User: What chemical problem does this site on SirA, a sporulation inhibitor of replication from Bacillota, pose for a 93-residue minibinder?

Target: MKYMIYEYATGMEKLFEQYPHLKDYFDSLTLDNNYLIQLMECAYKNVDYLNDVIYSALSKRQEYHRIGHLHIFENQLTHEIIRLEVKKYAIEVESRDKNNIFFDILYHNLKSYVIINGNL

Starting binder: MKSSEEEIKEFVEEIVEEAKEDKDDDLVALALIILVKAARFLDKEEEEEEERVIKIRVPKGFFSRERRRRLWEEIAEVFARNGIEIRAEQFDD

In silico complex, binder last:
């Protein structure tokens, strides 16, 4: 499956505290590319910092390989290949399962985020 | 007693709810983009007060539906009462 992770920009937490129902709408959105691009520019945080976070956590693992902003991990037990790409305002993950080694790393480093299943 | 920020945010939230009831996800997305841009615009401490304009990009034909045009006009009126112009810019020439 392929899914997207978005980290909310600073300031969005204040908005969600004032208007809690809006967070439910943001978390449930299915967007086409144009609206998603506009939302990325104003509502989501630049996540480029995660490239080095992931690399530092996995660089010594034989199963791990990095090509620029693309991170690849082959599970030696299941032979599943997990791909994670850090885009400027989004993280694209391709994996069989949502729970994987990349997600464990992301869970400890993301403050406020949403996961959107998409065909992007 | 509502501030300008509260009036704008409450009204856009109402539009989001109406669009969701209509199952118009594109209008919901637009309303949320407007809300986020408005909140950030109103929180800025600056500065450049010559233009109080918020720009939103929409695909051509977005406003062919009458309900979308009517809701846009209502949103634009609320923003105008608060000294802010919202402007829809179409793409795909």

Reply: The site is mostly helical and mixes greasy leucines with tyrosines, amides and charged groups. A binder has to cover the nonpolar surface without stranding polar atoms away from water. This one starts with two helices and a strand edge against it. The structures and effects described here come from a computational model, and are plausible but unconfirmed by measurement.

User: What does I33V do in the binder's second helix?

Reply: The predicted effect is neutral. I33 rests against target Y35, Q38 and L39; the shorter valine keeps the latter two. Its reach to Y35 seems dispensable, and the starting design remains the running best.

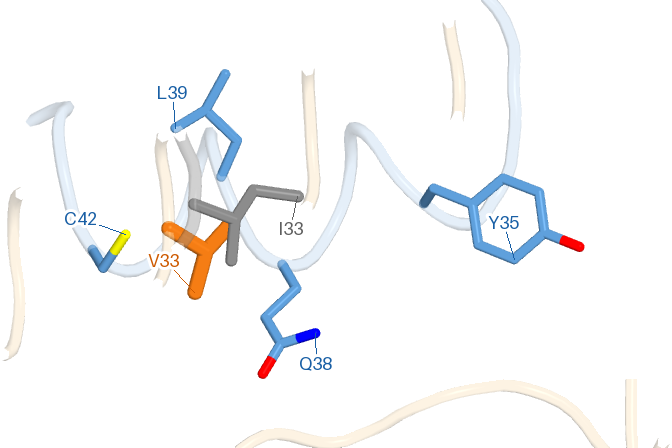
Binder I33V near target Y35, Q38, L39 and C42, with the old side chain gray, the new orange and target residues blue. Each close-up shows one of several predicted models, with close polar atoms joined by dashes; the discussion ignores those that don't recur across predictions.

User: And I33T?

Reply: It comes out level in the prediction. The more polar threonine retains only target Q38, and a few contacts elsewhere disappear, apparently at little cost. I33 stays.

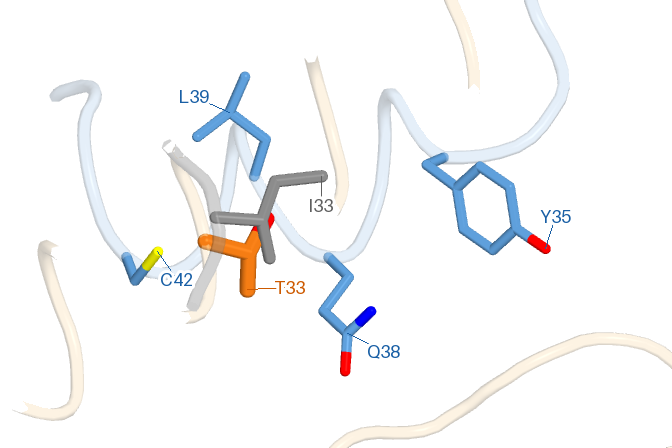
I33T beside target Y35, Q38, L39 and C42.

User: What about I33L and K37T, with F91S in the second strand?

Reply: The trio is predicted to bind worse and is dropped. K37 lay against target C42 and F91 against target N34. The variant cannot be placed reliably, so its contacts are unknown and no single substitution can be blamed.

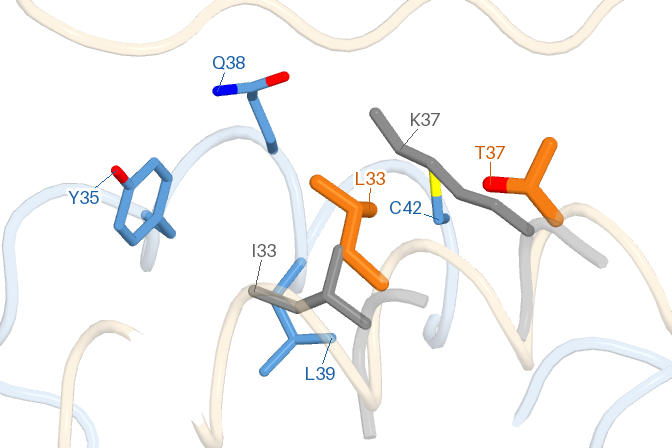
I33L and K37T with target Y35, Q38, L39 and C42.

User: Suppose V36H accompanies F91L?

Reply: The predicted effect is negative, again without a dependable binding arrangement. In the second helix, V36 nestles among target M12, F26, C42 and A43. A larger, polar histidine plausibly fits that greasy pocket poorly, though F91L may contribute. Neither is kept.

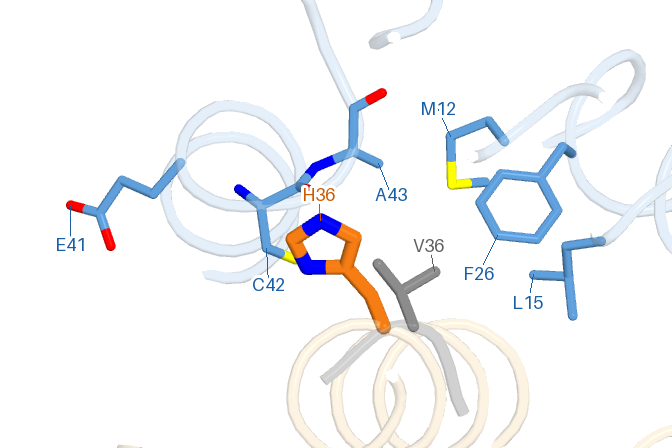
V36H, overlaid on the earlier design's pose, with target M12, L15, F26, E41, C42 and A43.

User: How do A29T, P59S and I84V fare?

Reply: They come out ahead in the prediction and form the new running best. A29, in the second helix, touched only target Y35; threonine adds packing on target N33 and L39 and a hydrogen bond to N33. In the first strand, S59 trades proline's packing on Y35 for backbone and side-chain hydrogen bonds to it. Loop position 84 has no lasting contact either way. The new bonds may explain the gain, but no substitution is isolated.

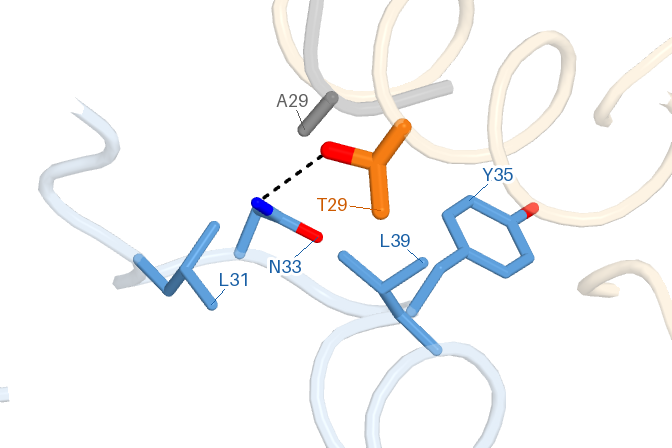
A29T among target L31, N33, Y35 and L39.

User: What happens with K9V in the first helix?

Reply: It is predicted to bind better and is carried forward. Lysine leaned on target Y19, while valine covers both Y19 and L22. A compact nonpolar group probably suits this patch more than a flexible, charged one.

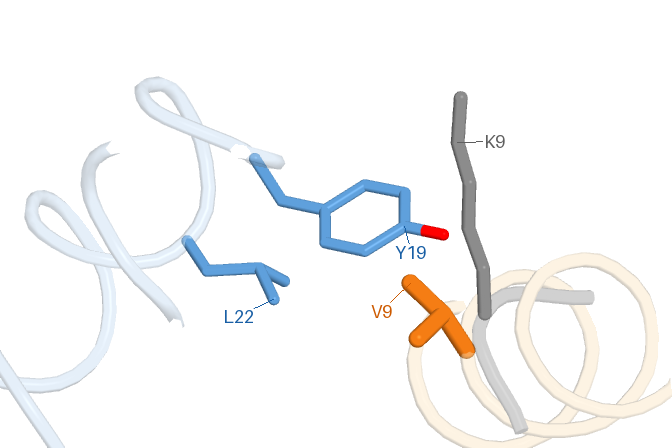
K9V next to target Y19 and L22.

User: And L35Q and D43N in the second helix, with R57T in the first strand?

Reply: The design comes out far behind in the prediction, so all three are discarded. Binder D43 loses its salt bridge to target K14. T57 keeps the backbone hydrogen bond to target Q38, but lacks arginine's packing there and its salt bridge to target E41. Q35 meets target L22 as leucine did, now with a polar amide. Lost charge pairing is a likely, but unseparated, cause.

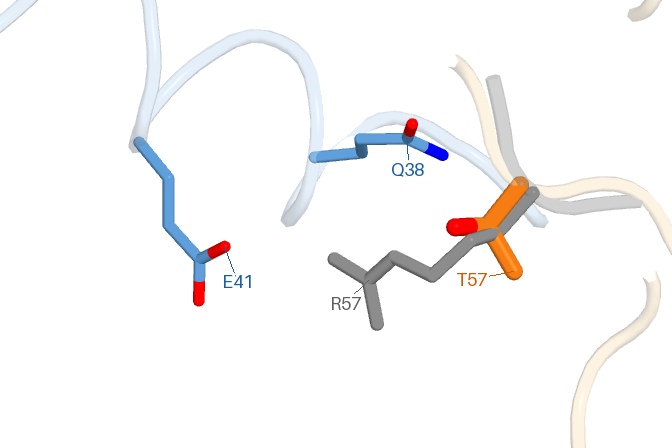
R57T with target Q38 and E41.

User: What does L30V do in the second helix?

Reply: The prediction is essentially unchanged. Both side chains sit on target Y35, which binder V58 now also touches. L30 stays in the running best.

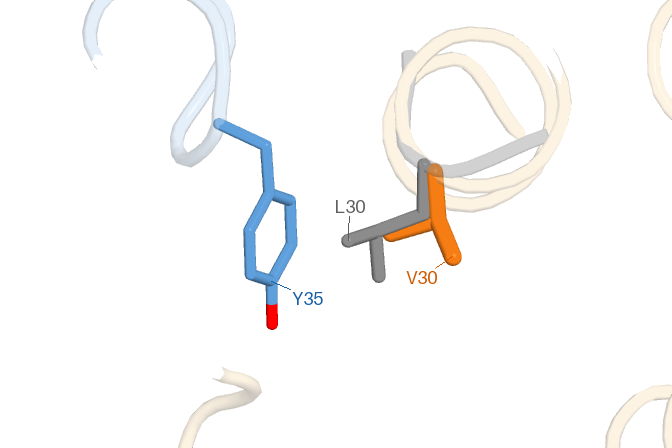
L30V beside target Y35.

User: And V16G in the first helix?

Reply: Its predicted effect is negative, so V16 stays. Glycine gives up valine's contact with target Y25, and binder L32 loses target F26. Removing the side chain probably uncovers the ring and may also loosen the helix.

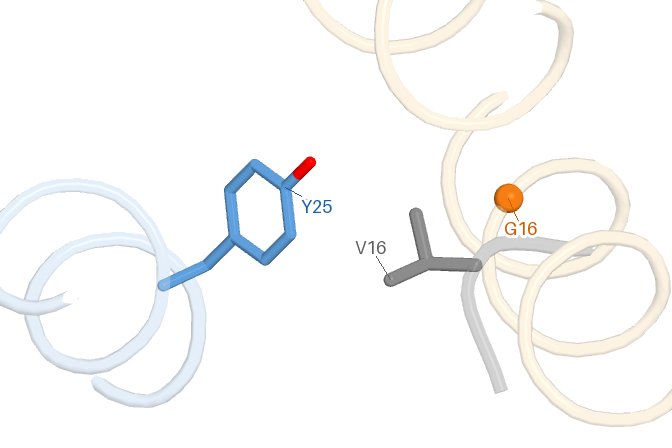
V16G beside target Y25.

User: How about E17Y, one position along, with L30I?

Reply: The pair is predicted to bind better and becomes the running best. E17 packed against and hydrogen-bonded to target Y25, whereas Y17 merely grazes target H21. I30 lies on target Y35 as leucine did. These contacts do not explain the gain.

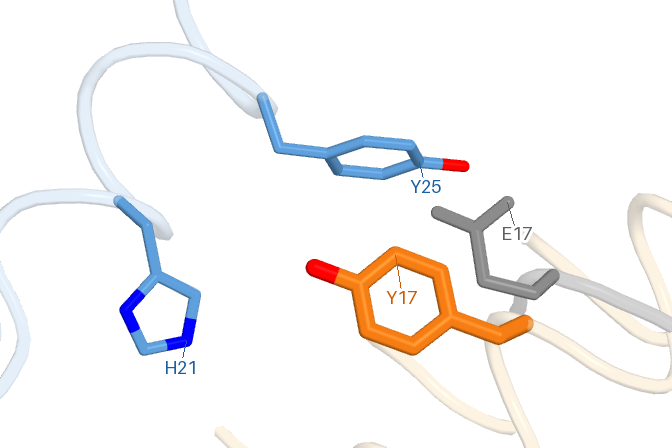
E17Y with target H21 and Y25.

User: What does E5L do near the start of the first helix?

Reply: It comes out behind in the prediction and is not kept. Glutamate brushed target Q18; leucine settles on target Y19, but binder K20 loses target Y25. An added nonpolar contact need not help overall.

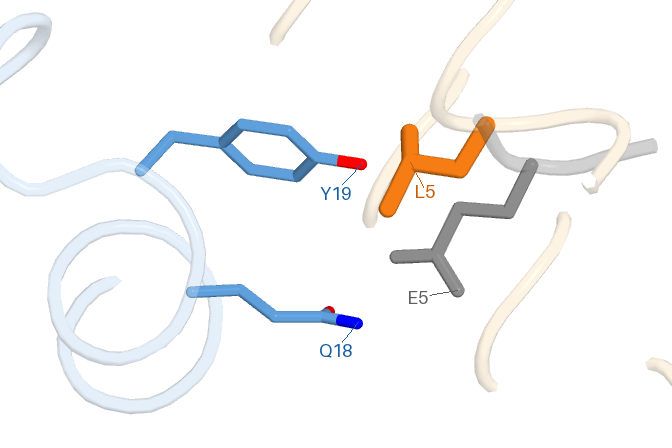
E5L near target Q18 and Y19.

User: And I30V?

Reply: This is predicted to bind worse, so I30 remains. Both touch target Y35, though isoleucine's extra carbon may cover the ring better. Since valine earlier matched leucine, I30 probably contributed to the gain it shared with Y17.

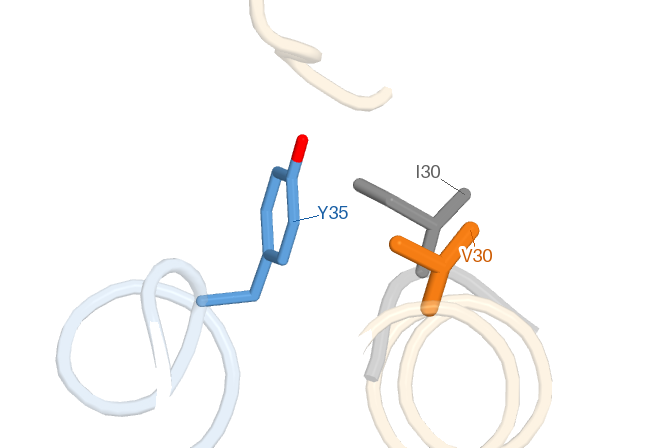
I30V against target Y35.

User: What about Y17F, I56V in the first strand and F62R in a loop?

Reply: The predicted effect is strongly negative, and none is retained. F62 packed on target Y35, while arginine only skims N34 and Y35. Position 17 shifts its faint contact from target H21 to Y25, position 56 still just reaches target Q38, and binder D43 loses its salt bridge to target K14. Losing the aromatic partner of Y35 is one plausible cause.

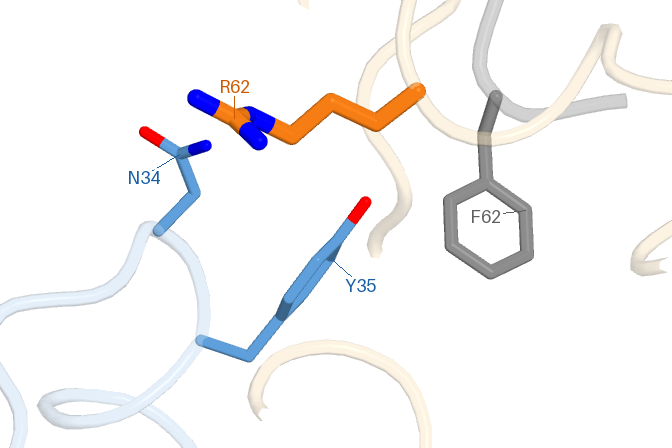
F62R near target N34 and Y35.

User: What does E6D do in the first helix?

Reply: It ties in the prediction. The shorter aspartate turns a glancing contact with target Y19 into a hydrogen bond, perhaps worth little in competition with water. E6 stays.

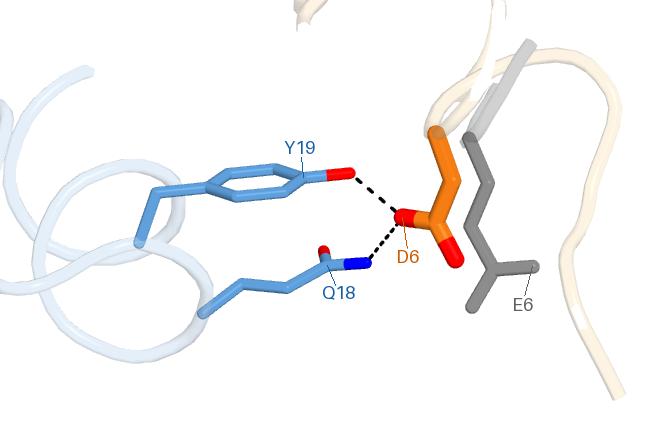
E6D with target Q18 and Y19.

User: Suppose E5L and I33T join E45L, in a loop?

Reply: Together they come out behind in the prediction and are dropped. L5 again reaches target Y19, T33 keeps isoleucine's contacts with target Q38 and L39, and position 45 stays clear of the target. E5L alone was unfavorable on this background, so it may account for the loss.

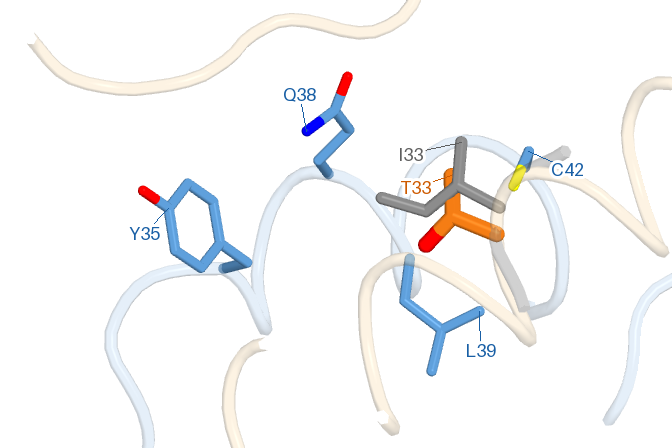
I33T with target Y35, Q38, L39 and C42.

User: And D25L with D26E, at the start of the second helix?

Reply: They are predicted to bind worse, so both aspartates remain. L25 keeps a light touch on target N33 but loses L31, while E26 adds N33 to its packing on target Y35. The contacts offer no clear reason, though aspartates often stabilize a helix's beginning.

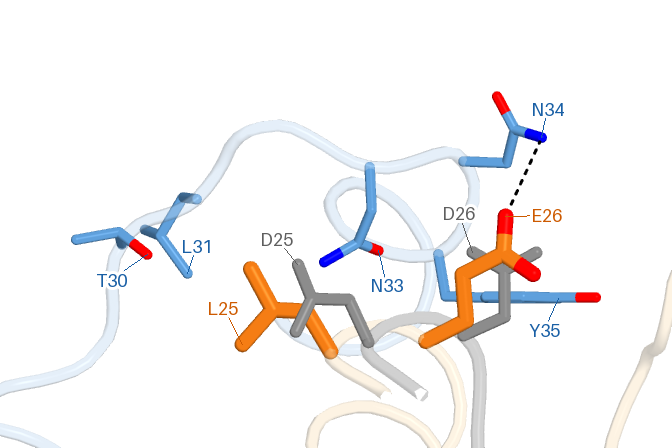
D25L and D26E near target T30, L31, N33, N34 and Y35.

User: How does V28W fare in the same helix?

Reply: The predicted effect is negative, and V28 stays. Valine lightly touched target Y25 and L31. Tryptophan presses on Y25 and L29, but binder E13, K20 and L32 lose target L22, Y25 and F26, respectively. Its bulk may push neighboring contacts apart.

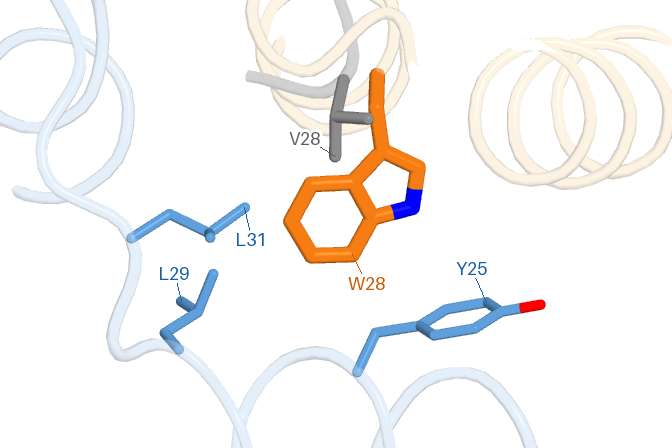
V28W with target Y25, L29 and L31.

User: What about E6Q and K20E in the first helix, with F41A in the second?

Reply: This step comes out ahead in the prediction and becomes the running best. E20 preserves lysine's packing on target Y25 and adds a hydrogen bond, as suits a carboxylate beside a hydroxyl. Binder D25 also gains a backbone hydrogen bond to target N33. Q6 still grazes target Y19, and position 41 has no lasting contact before or after. The credit cannot be divided.

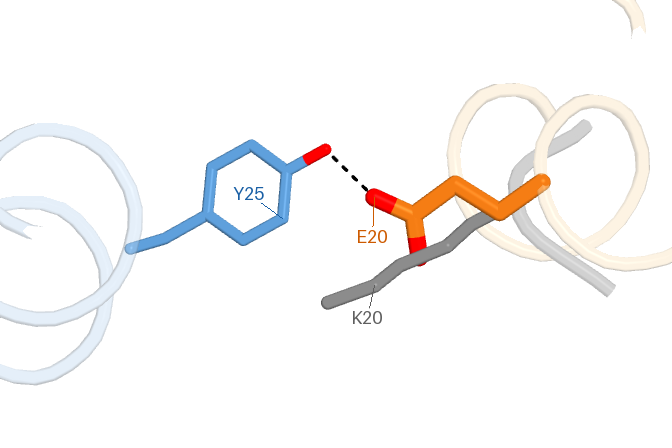
K20E beside target Y25.

User: And E5L on this background?

Reply: The predicted effect is now neutral, so E5 stays. Leucine packs on target Y19, where glutamate brushed Q18 and Y19. Binder L35 gains target L22, while binder E13 loses packing on target H21. This time position 20 holds on to target Y25, which may explain the milder outcome.

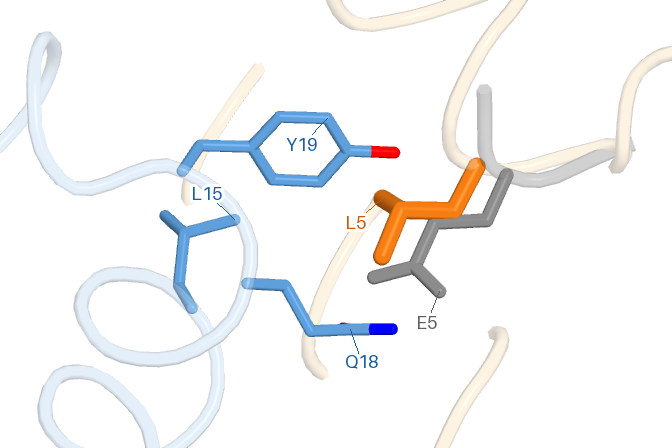
E5L near target L15, Q18 and Y19.

User: Which design is best overall?

Reply: The one carrying E6Q, K9V, E17Y, K20E, A29T, L30I, F41A, P59S and I84V. It is predicted to bind far better than the start, with a confidently modelled interface.

Final binder: MKSSEQEIVEFVEEIVYEAEEDKDDDLVTIALIILVKAARALDKEEEEEEERVIKIRVSKGFFSRERRRRLWEEIAEVFARNGVEIRAEQFDD

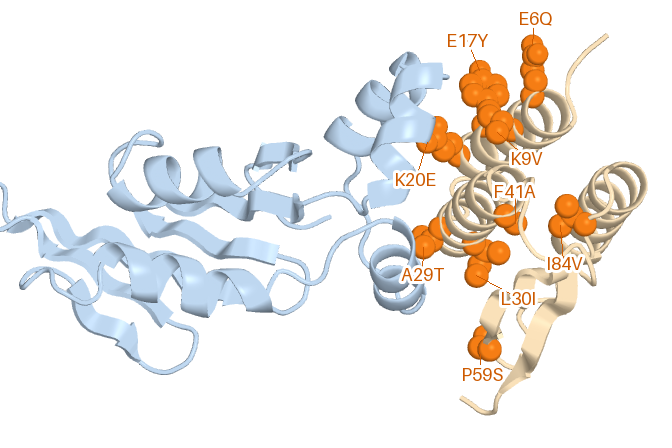
The final complex, with the target pale blue, the binder pale orange and side chains that differ from the start as orange spheres.

User: So what does this target want from a binder?

Reply: The predictions favor closely fitting nonpolar side chains: binder V9 on target Y19, V16 on target Y25, and I30 and F62 around target Y35. Binder L32 and V36 cover the greasy surface around target F26, while position 33 tolerates valine or threonine.

Polar partners accompany that packing, although their support comes from combined substitutions. Binder E20 hydrogen-bonds to target Y25, T29 to target N33 and S59 to target Y35, and binder R57 pairs with target E41.

The predictions argue against glycine at binder position 16, tryptophan at 28 and shortening I30 to valine, and they give no reward for leucine at 5. More tentatively, they discourage histidine at 36, arginine at 62 and removing the charges at 43 and 57.